# Designing a minibinder against an FRG domain-containing protein

The target is an FRG domain-containing protein from Bacillota.

Target sequence: METVIDKIVYDTVKSLGDFFKQLPSLDVKIKENIFYRGQSNTKYKLTPSVFRNSNLKNENKIYSDIMTECSQEFEDVKLHNEILSKMQHYGVQTRLLDVTVNALVALYFACEGNKNEDGAVFVIKSKDSEIKQYDSDVISILSSLPRFKVDEKKEIKKLAEKAKCKIDKIVPPKVSSIDREIAEFNSDPLIKRLLHEIKKEKPAFEDIINPCDLLNNYFFTPRKNNARIIRQSGAFMIFGLGNEEFEVEEYAERDSDKSYKIIIGRDYKETIIKQLSVCGISKATLHPELYKVAEYIKEKYNN

Starting binder sequence: MSLKEVKRQLREAETKREVQKIFQDVWNDNPDLAKTPKQVRAVRNAVRAIFDMLATLDQQKQAVKDYTEALA

Co-folded model of the target and the binder:
Amino acid sequence: METVIDKIVYDTVKSLGDFFKQLPSLDVKIKENIFYRGQSNTKYKLTPSVFRNSNLKNENKIYSDIMTECSQEFEDVKLHNEILSKMQHYGVQTRLLDVTVNALVALYFACEGNKNEDGAVFVIKSKDSEIKQYDSDVISILSSLPRFKVDEKKEIKKLAEKAKCKIDKIVPPKVSSIDREIAEFNSDPLIKRLLHEIKKEKPAFEDIINPCDLLNNYFFTPRKNNARIIRQSGAFMIFGLGNEEFEVEEYAERDSDKSYKIIIGRDYKETIIKQLSVCGISKATLHPELYKVAEYIKEKYNN
Amino acid sequence: MSLKEVKRQLREAETKREVQKIFQDVWNDNPDLAKTPKQVRAVRNAVRAIFDMLATLDQQKQAVKDYTEALA
Repeated sequence: METVIDKIVYDTVKSLGDFFKQLPSLDVKIKENIFYRGQSNTKYKLTPSVFRNSNLKNENKIYSDIMTECSQEFEDVKLHNEILSKMQHYGVQTRLLDVTVNALVALYFACEGNKNEDGAVFVIKSKDSEIKQYDSDVISILSSLPRFKVDEKKEIKKLAEKAKCKIDKIVPPKVSSIDREIAEFNSDPLIKRLLHEIKKEKPAFEDIINPCDLLNNYFFTPRKNNARIIRQSGAFMIFGLGNEEFEVEEYAERDSDKSYKIIIGRDYKETIIKQLSVCGISKATLHPELYKVAEYIKEKYNN
Repeated sequence: MSLKEVKRQLREAETKREVQKIFQDVWNDNPDLAKTPKQVRAVRNAVRAIFDMLATLDQQKQAVKDYTEALA
């Protein structure tokens, strides 16, 4: 380990054993929440697909087209986050970013594909305040955003930033003054329309959207209602209106409070995938739909 | 770390994070991949238990114990 001028340089991972040495130590004295994401090219950003290639302007159009063309697929889906999760599963662009609590699953995805590029496993550390239950109000608020046109989302962002700015200027923080600013924000006709959309999943939702929640990103674990989520130990980061990319430190101490990335050497991806297969992490176990088809074919020909 | 010490740490562990740390320590002491069918089954069970959010604390403890015994 080399530490000069507050930087730590880690060796490129060449094996599963090397990878384990770069994971957080999980010292019982360090309280932290950890998510992982594997990307097959270390140059890729932590960005939901809907924010890539200028697709954000089309978020509402994409959402509306799916609801029109595939309405039967969503008839039994009550929660708005579960609509987005289902869209993501079928490859439709959303404001969700897949993460996992299983570091080995992330490593698999860092090694799968882009054989001529180094892969990356992002170690994503989060505060308790950034983690929400799948059915929490914050998740309902953010998962309702695709129902708005791009200009409407820009105006919602402006309103939230103005309210946040006023709230941040309240020194010392007084609950009554903060509540007044939140109430003023919620009185806006466009925010009332957002409240209406939220109430489609939660009819009893209180008319209180915290403008700061709209500007942040949050983590949540969806309900375990499909095999892919279970097999991949899947969770989501949902992006609000504030940032299009989650930032990580390229060089950070593994036991600090900073998120960092682990570089997976391109020449060792195949070896690492074989090592993961020994541990039971493979294409077949992570993609249960494909695994079921393979078992059907195997049984059909009795070989 | 000895099998005796692993068993002691597992008995004292009160959280899944503690059991996960014990697993990582055993792995780091034994960086070679499992080579026998018994060892392969044990490592797969331990990985499943440790990294599967649905496993109970006791299931995780048993899986790490079995993995450590298979290495011995």

All structures and changes in binding described here are computed, not measured in the laboratory.

## Candidate 1: W27K/N28E

Against the target, W27K/N28E is predicted to perform worse than the running best, the starting design. Both replacements put charges on binder helix 2, one at the cost of a large aromatic ring. Neither design has a reliable placement on the target, so contacts cannot explain the loss.

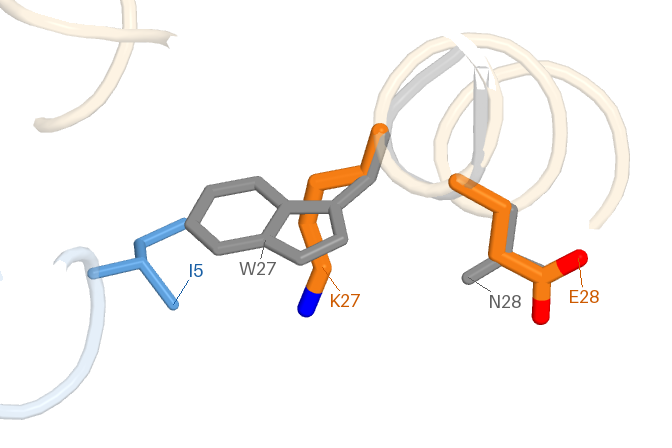
W27K/N28E near target I5, with the old binder laid onto the new pose (old side chains gray, new ones orange, target residues blue). These views use one predicted model apiece and draw its polar contacts as dashes; some don't hold up in repeat predictions, and the text doesn't count them.

## Candidate 2: K21M/W27Y

By the model's reckoning, K21M/W27Y is a weaker binder than the running best. Helix 2 loses a positive charge and trades tryptophan for a smaller ring. The binding mode stays uncertain, and the two effects cannot be separated.

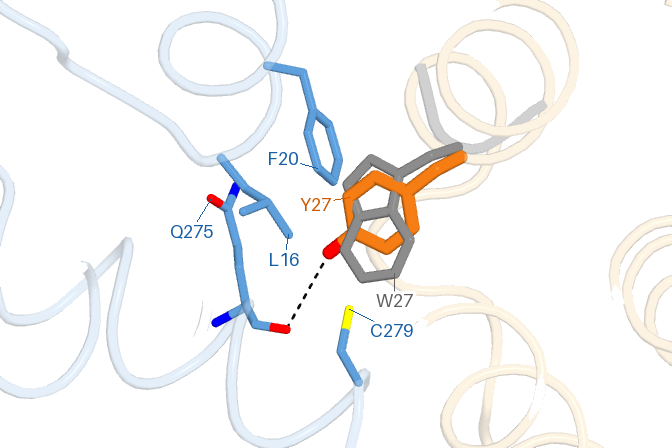
W27Y beside target L16, F20, Q275 and C279, with the old binder superimposed on the new pose.

## Candidate 3: Q20Y/L33Y

Introduced into the binder, Q20Y/L33Y lowers the predicted affinity. Tyrosines on helix 2 and the following loop offer more surface to bury, but the model still finds no convincing fit.

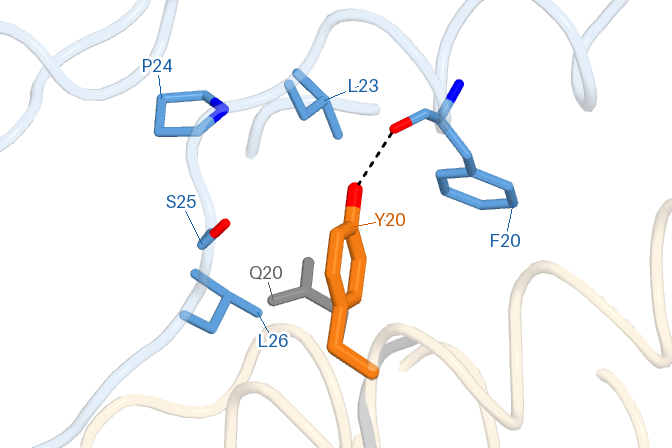
Q20Y with target F20 and L23 through L26, the old binder overlaid on the new pose.

## Candidate 4: F51G

F51G is expected to perform worse against the target than the running best. Glycine removes a hydrophobic side chain from helix 3 and may loosen the helix, although no trustworthy complex supports either explanation.

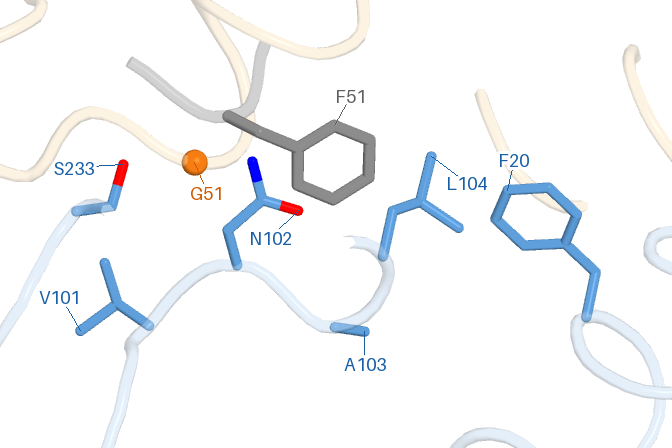
F51G with target F20, V101 through L104, and S233.

## Candidate 5: F51L/M53G

The model rates F51L/M53G a weaker binder than the running best. The pair trims nonpolar bulk from helix 3 and the loop beyond it. The binder's position remains unresolved, leaving the cause open.

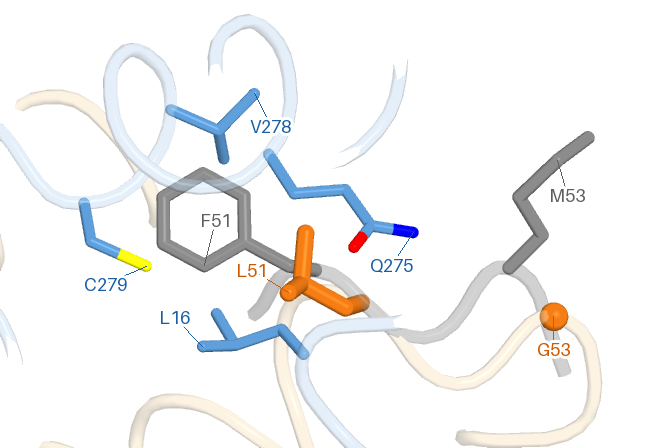
F51L/M53G with target L16, Q275, V278 and C279, the old binder overlaid on the new pose.

## Candidate 6: A34F/R44Q

With A34F/R44Q, the computed affinity is compromised. The loop after helix 2 gains an aromatic ring while helix 3 loses a positive charge. No dependable contacts show which matters.

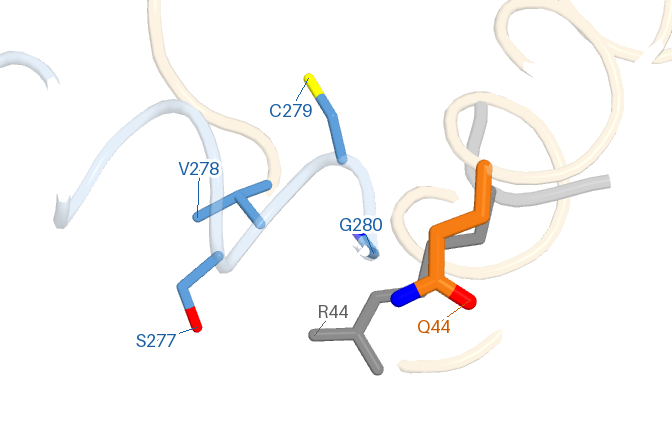
R44Q beside target S277, V278, C279 and G280.

## Candidate 7: F51L

On its own, F51L is predicted to fare worse than the running best. Leucine keeps this helix 3 position hydrophobic with a smaller, branched side chain, which does not settle the binder on the target.

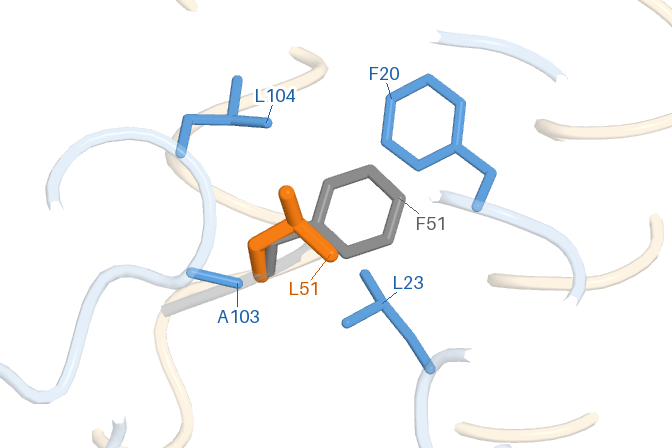
F51L near target F20, L23, A103 and L104, with the old binder aligned to the new pose.

## Candidate 8: Q20Y

As modelled, Q20Y binds more weakly than the running best. Exchanging this helix 2 amide for a bulky ring is thus unfavorable even without L33Y, though the geometry is too doubtful to show why.

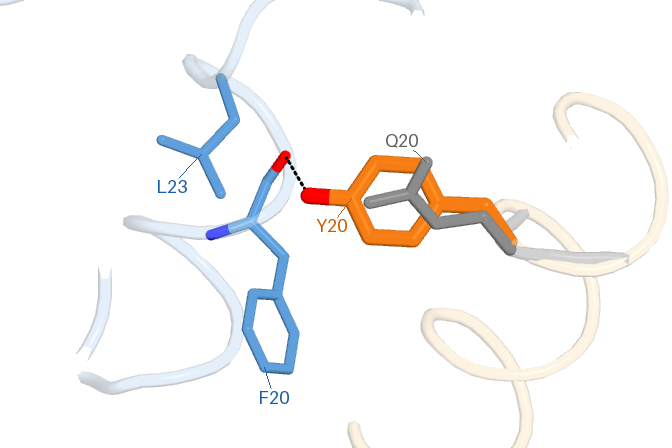
Q20Y near target F20 and L23, with the old binder aligned to the new pose.

## Candidate 9: Q20V/N28Y

Introducing Q20V/N28Y reduces the expected affinity. Helix 2 gives up two amides capable of hydrogen bonding, and valine generally suits helices less well than glutamine. Without a credible pose, these are only possible causes.

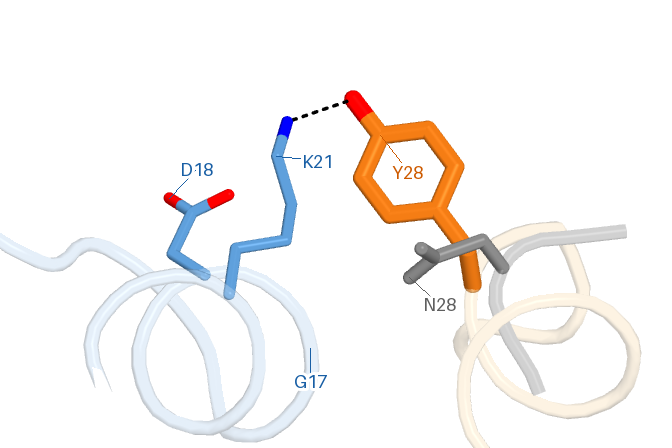
N28Y with target G17, D18 and K21, the old binder superimposed on the new pose.

## Candidate 10: E18D/N28E

Against the target, E18D/N28E falls below the running best in the prediction. One acidic side chain on helix 2 is shortened and another is added. Their partners on the target, if any, cannot be assigned.

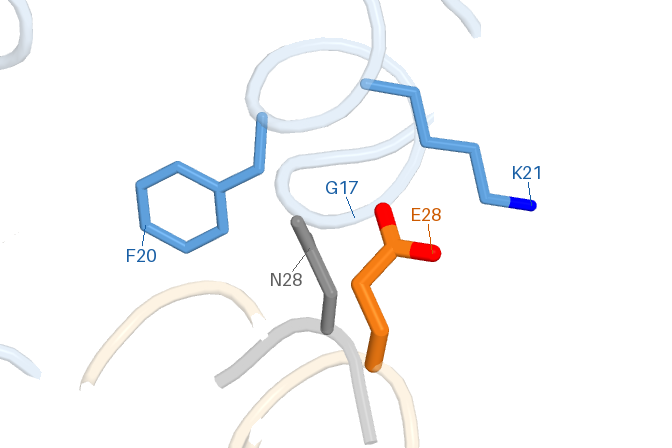
N28E near target G17, F20 and K21.

## Candidate 11: L33T/M53D

By the model's estimate, L33T/M53D is a weaker binder than the running best. Two hydrophobic loop residues become polar, one of them charged. Losing nonpolar surface may hurt, but the interface remains undefined.

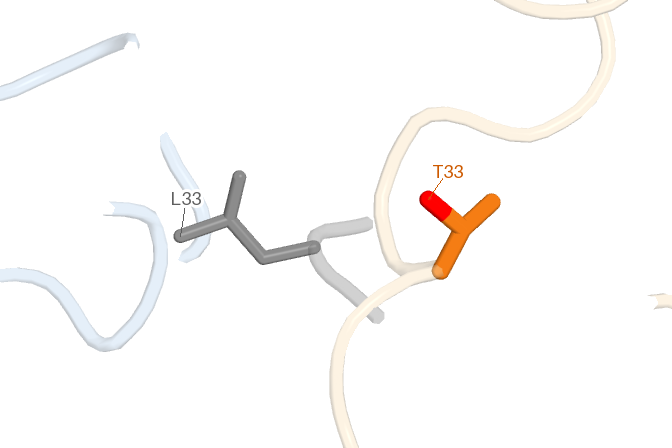
L33T, with the old binder laid onto the new pose and no target residue close enough to draw.

## Candidate 12: K21M/V47K

Placed in the binder, K21M/V47K compromises the predicted affinity. A positive charge leaves helix 2 and another replaces a small hydrophobic residue on helix 3. Burying lysine would be costly, but the uncertain placement cannot establish that this happens.

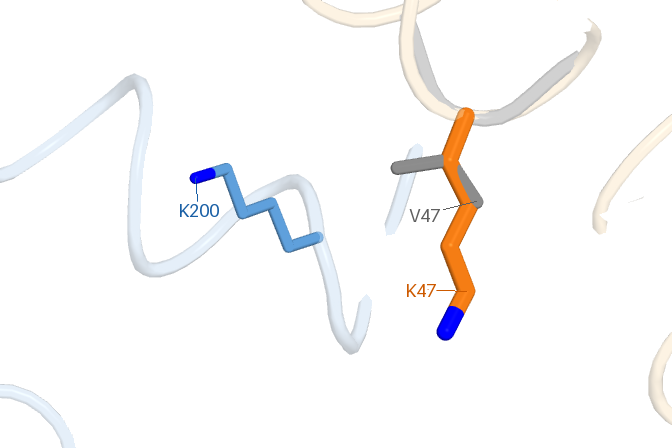
V47K near target K200, with the old binder overlaid on the new pose.

## Candidate 13: Q24A/F51L

Against the target, Q24A/F51L is predicted to perform far better than the running best, and both replacements are carried forward. The binder now adopts a well-defined pose. Its A24, on helix 2, rests against target G17 and K21, while its L51, on helix 3, meets the hydrophobic target residues F20 and L104.

F51L was unfavorable alone and with M53G, so the comparison with candidate 7 shows that Q24A makes the difference when leucine is present. Alanine plausibly lets helix 2 approach the target glycine more closely than glutamine would allow. Because Q24A is not tested alone, whether leucine also contributes is unknown.

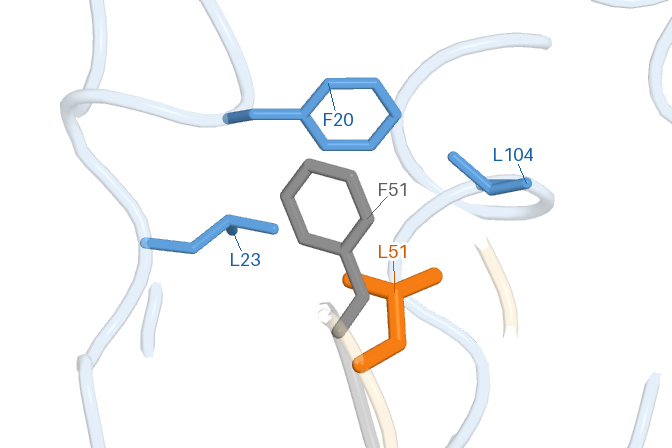
F51L with target F20, L23 and L104, the old binder superimposed on the new pose.

## Candidate 14: K21D

By the model's reckoning, K21D is a far stronger binder than the running best, and it is kept. The binder's lysine on helix 2 only grazes the target's own K21, whereas the aspartate forms a salt bridge with target R254. Reversing the charge probably suits this positive patch.

Binder R17 also rearranges. It gives up hydrogen bonds to the backbone of target K21 and L23, gains a salt bridge with target E253, and lies against target R254 despite their like charges. Binder M53 loses its packing against target L26. The gain may therefore reflect a wider adjustment as well as the new charge pair.

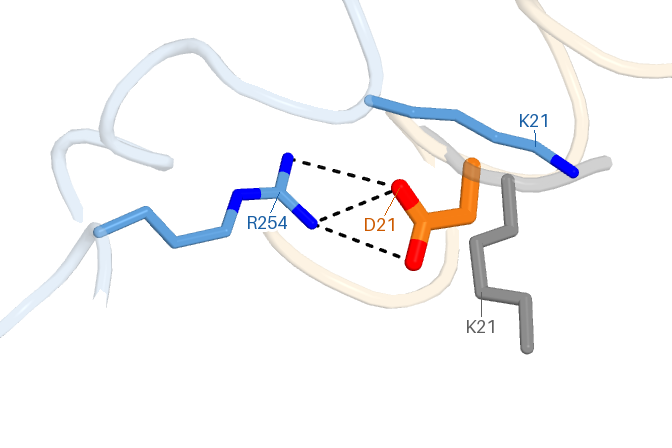
Binder K21D with target K21 and R254.

## Candidate 15: W27L/M53G

Introduced into the binder, W27L/M53G improves the predicted affinity, and this variant becomes the running best. On helix 2, tryptophan contacts target L16, G17, Q275 and C279. Leucine keeps L16 and G17 but exchanges the other two for F20. In the loop after helix 3, methionine only brushes target L26, and glycine is similarly peripheral beside target L26 and V28.

Elsewhere, the backbone of binder P31 gains a hydrogen bond to target Q275, and binder R17 loses its packing against target S25. The smaller leucine may fit the hydrophobic patch while making room for P31, but neither replacement can be credited separately.

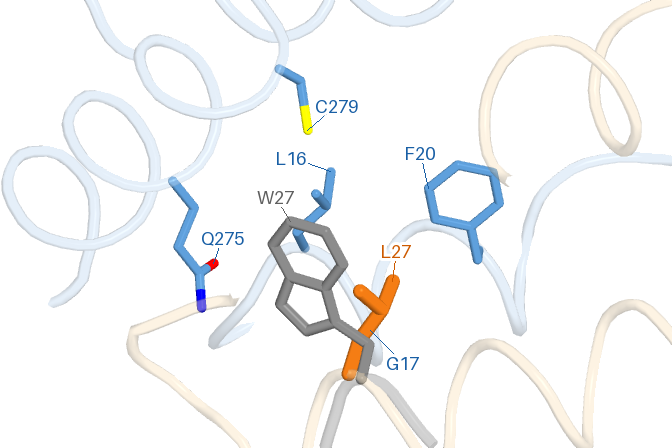
W27L among target L16, G17, F20, Q275 and C279.

## Candidate 16: R17K/N28D

Against the target, R17K/N28D is predicted to perform about on par with the running best, and it is not adopted. Both positions lie on helix 2. Lysine retains arginine's salt bridge with target E253 and its contact with the like-charged R254. It loses the bridge to target D255 but adds packing against target S25 and a backbone hydrogen bond with target D27.

Aspartate preserves asparagine's hydrogen bond to target S15 and its contact with G17. However, the hydrogen bond to target D18 gives way to two neighboring negative charges. Gains and losses may roughly cancel.

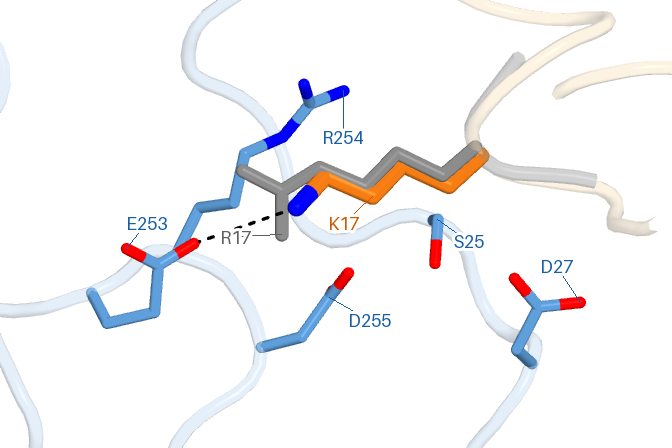
R17K with target S25, D27, E253, R254 and D255.

## What the target wants from a binder

The best design overall is candidate 15, which carries K21D/Q24A/W27L/F51L/M53G. It has a confidently modelled interface and is predicted to bind far better than the start.

Final sequence: MSLKEVKRQLREAETKREVQDIFADVLNDNPDLAKTPKQVRAVRNAVRAILDGLATLDQQKQAVKDYTEALA

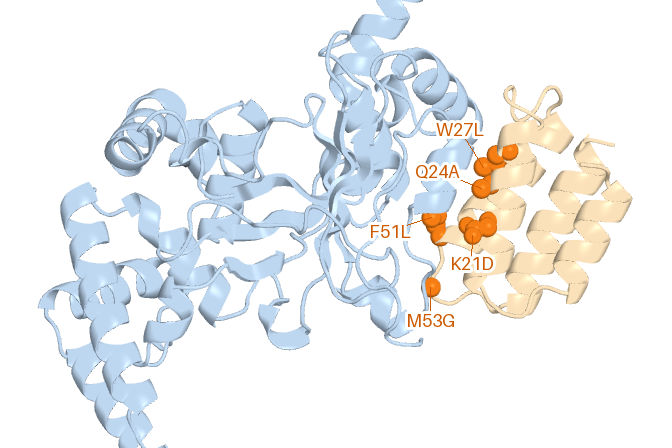
The final complex, with the target pale blue, the binder pale orange and side chains that differ from the start as orange spheres.

The predictions favor a hydrophobic center around target F20, supplied by binder F23, L27, V47, I50 and L51, with V47 and L51 also reaching target L104. They favor a small residue at binder position 24, facing target G17. Leucine at 51 succeeds only alongside that alanine, and leucine at 27 is tested only with glycine at 53.

Around this center, the favored design pairs opposite charges. The clearest preference is for aspartate at binder position 21, opposite target R254. Binder D25 likewise pairs with target K21, and binder R17 with target E253 and D255. Binder Q20 hydrogen bonds to the backbone of target F20 and L23, binder N28 to target S15 and D18, and binder R44 to the backbone of target V278. Binder L33 adds nonpolar contact with target Q275 and V278.

The predictions argue against lysine at binder position 21 and against glutamine at 24 when 51 is leucine. Tyrosine at 20 and glycine at 51 are also disfavored, though only tested in a binder with no settled pose. As F51L shows, a replacement that loses alone can still belong to a favored combination.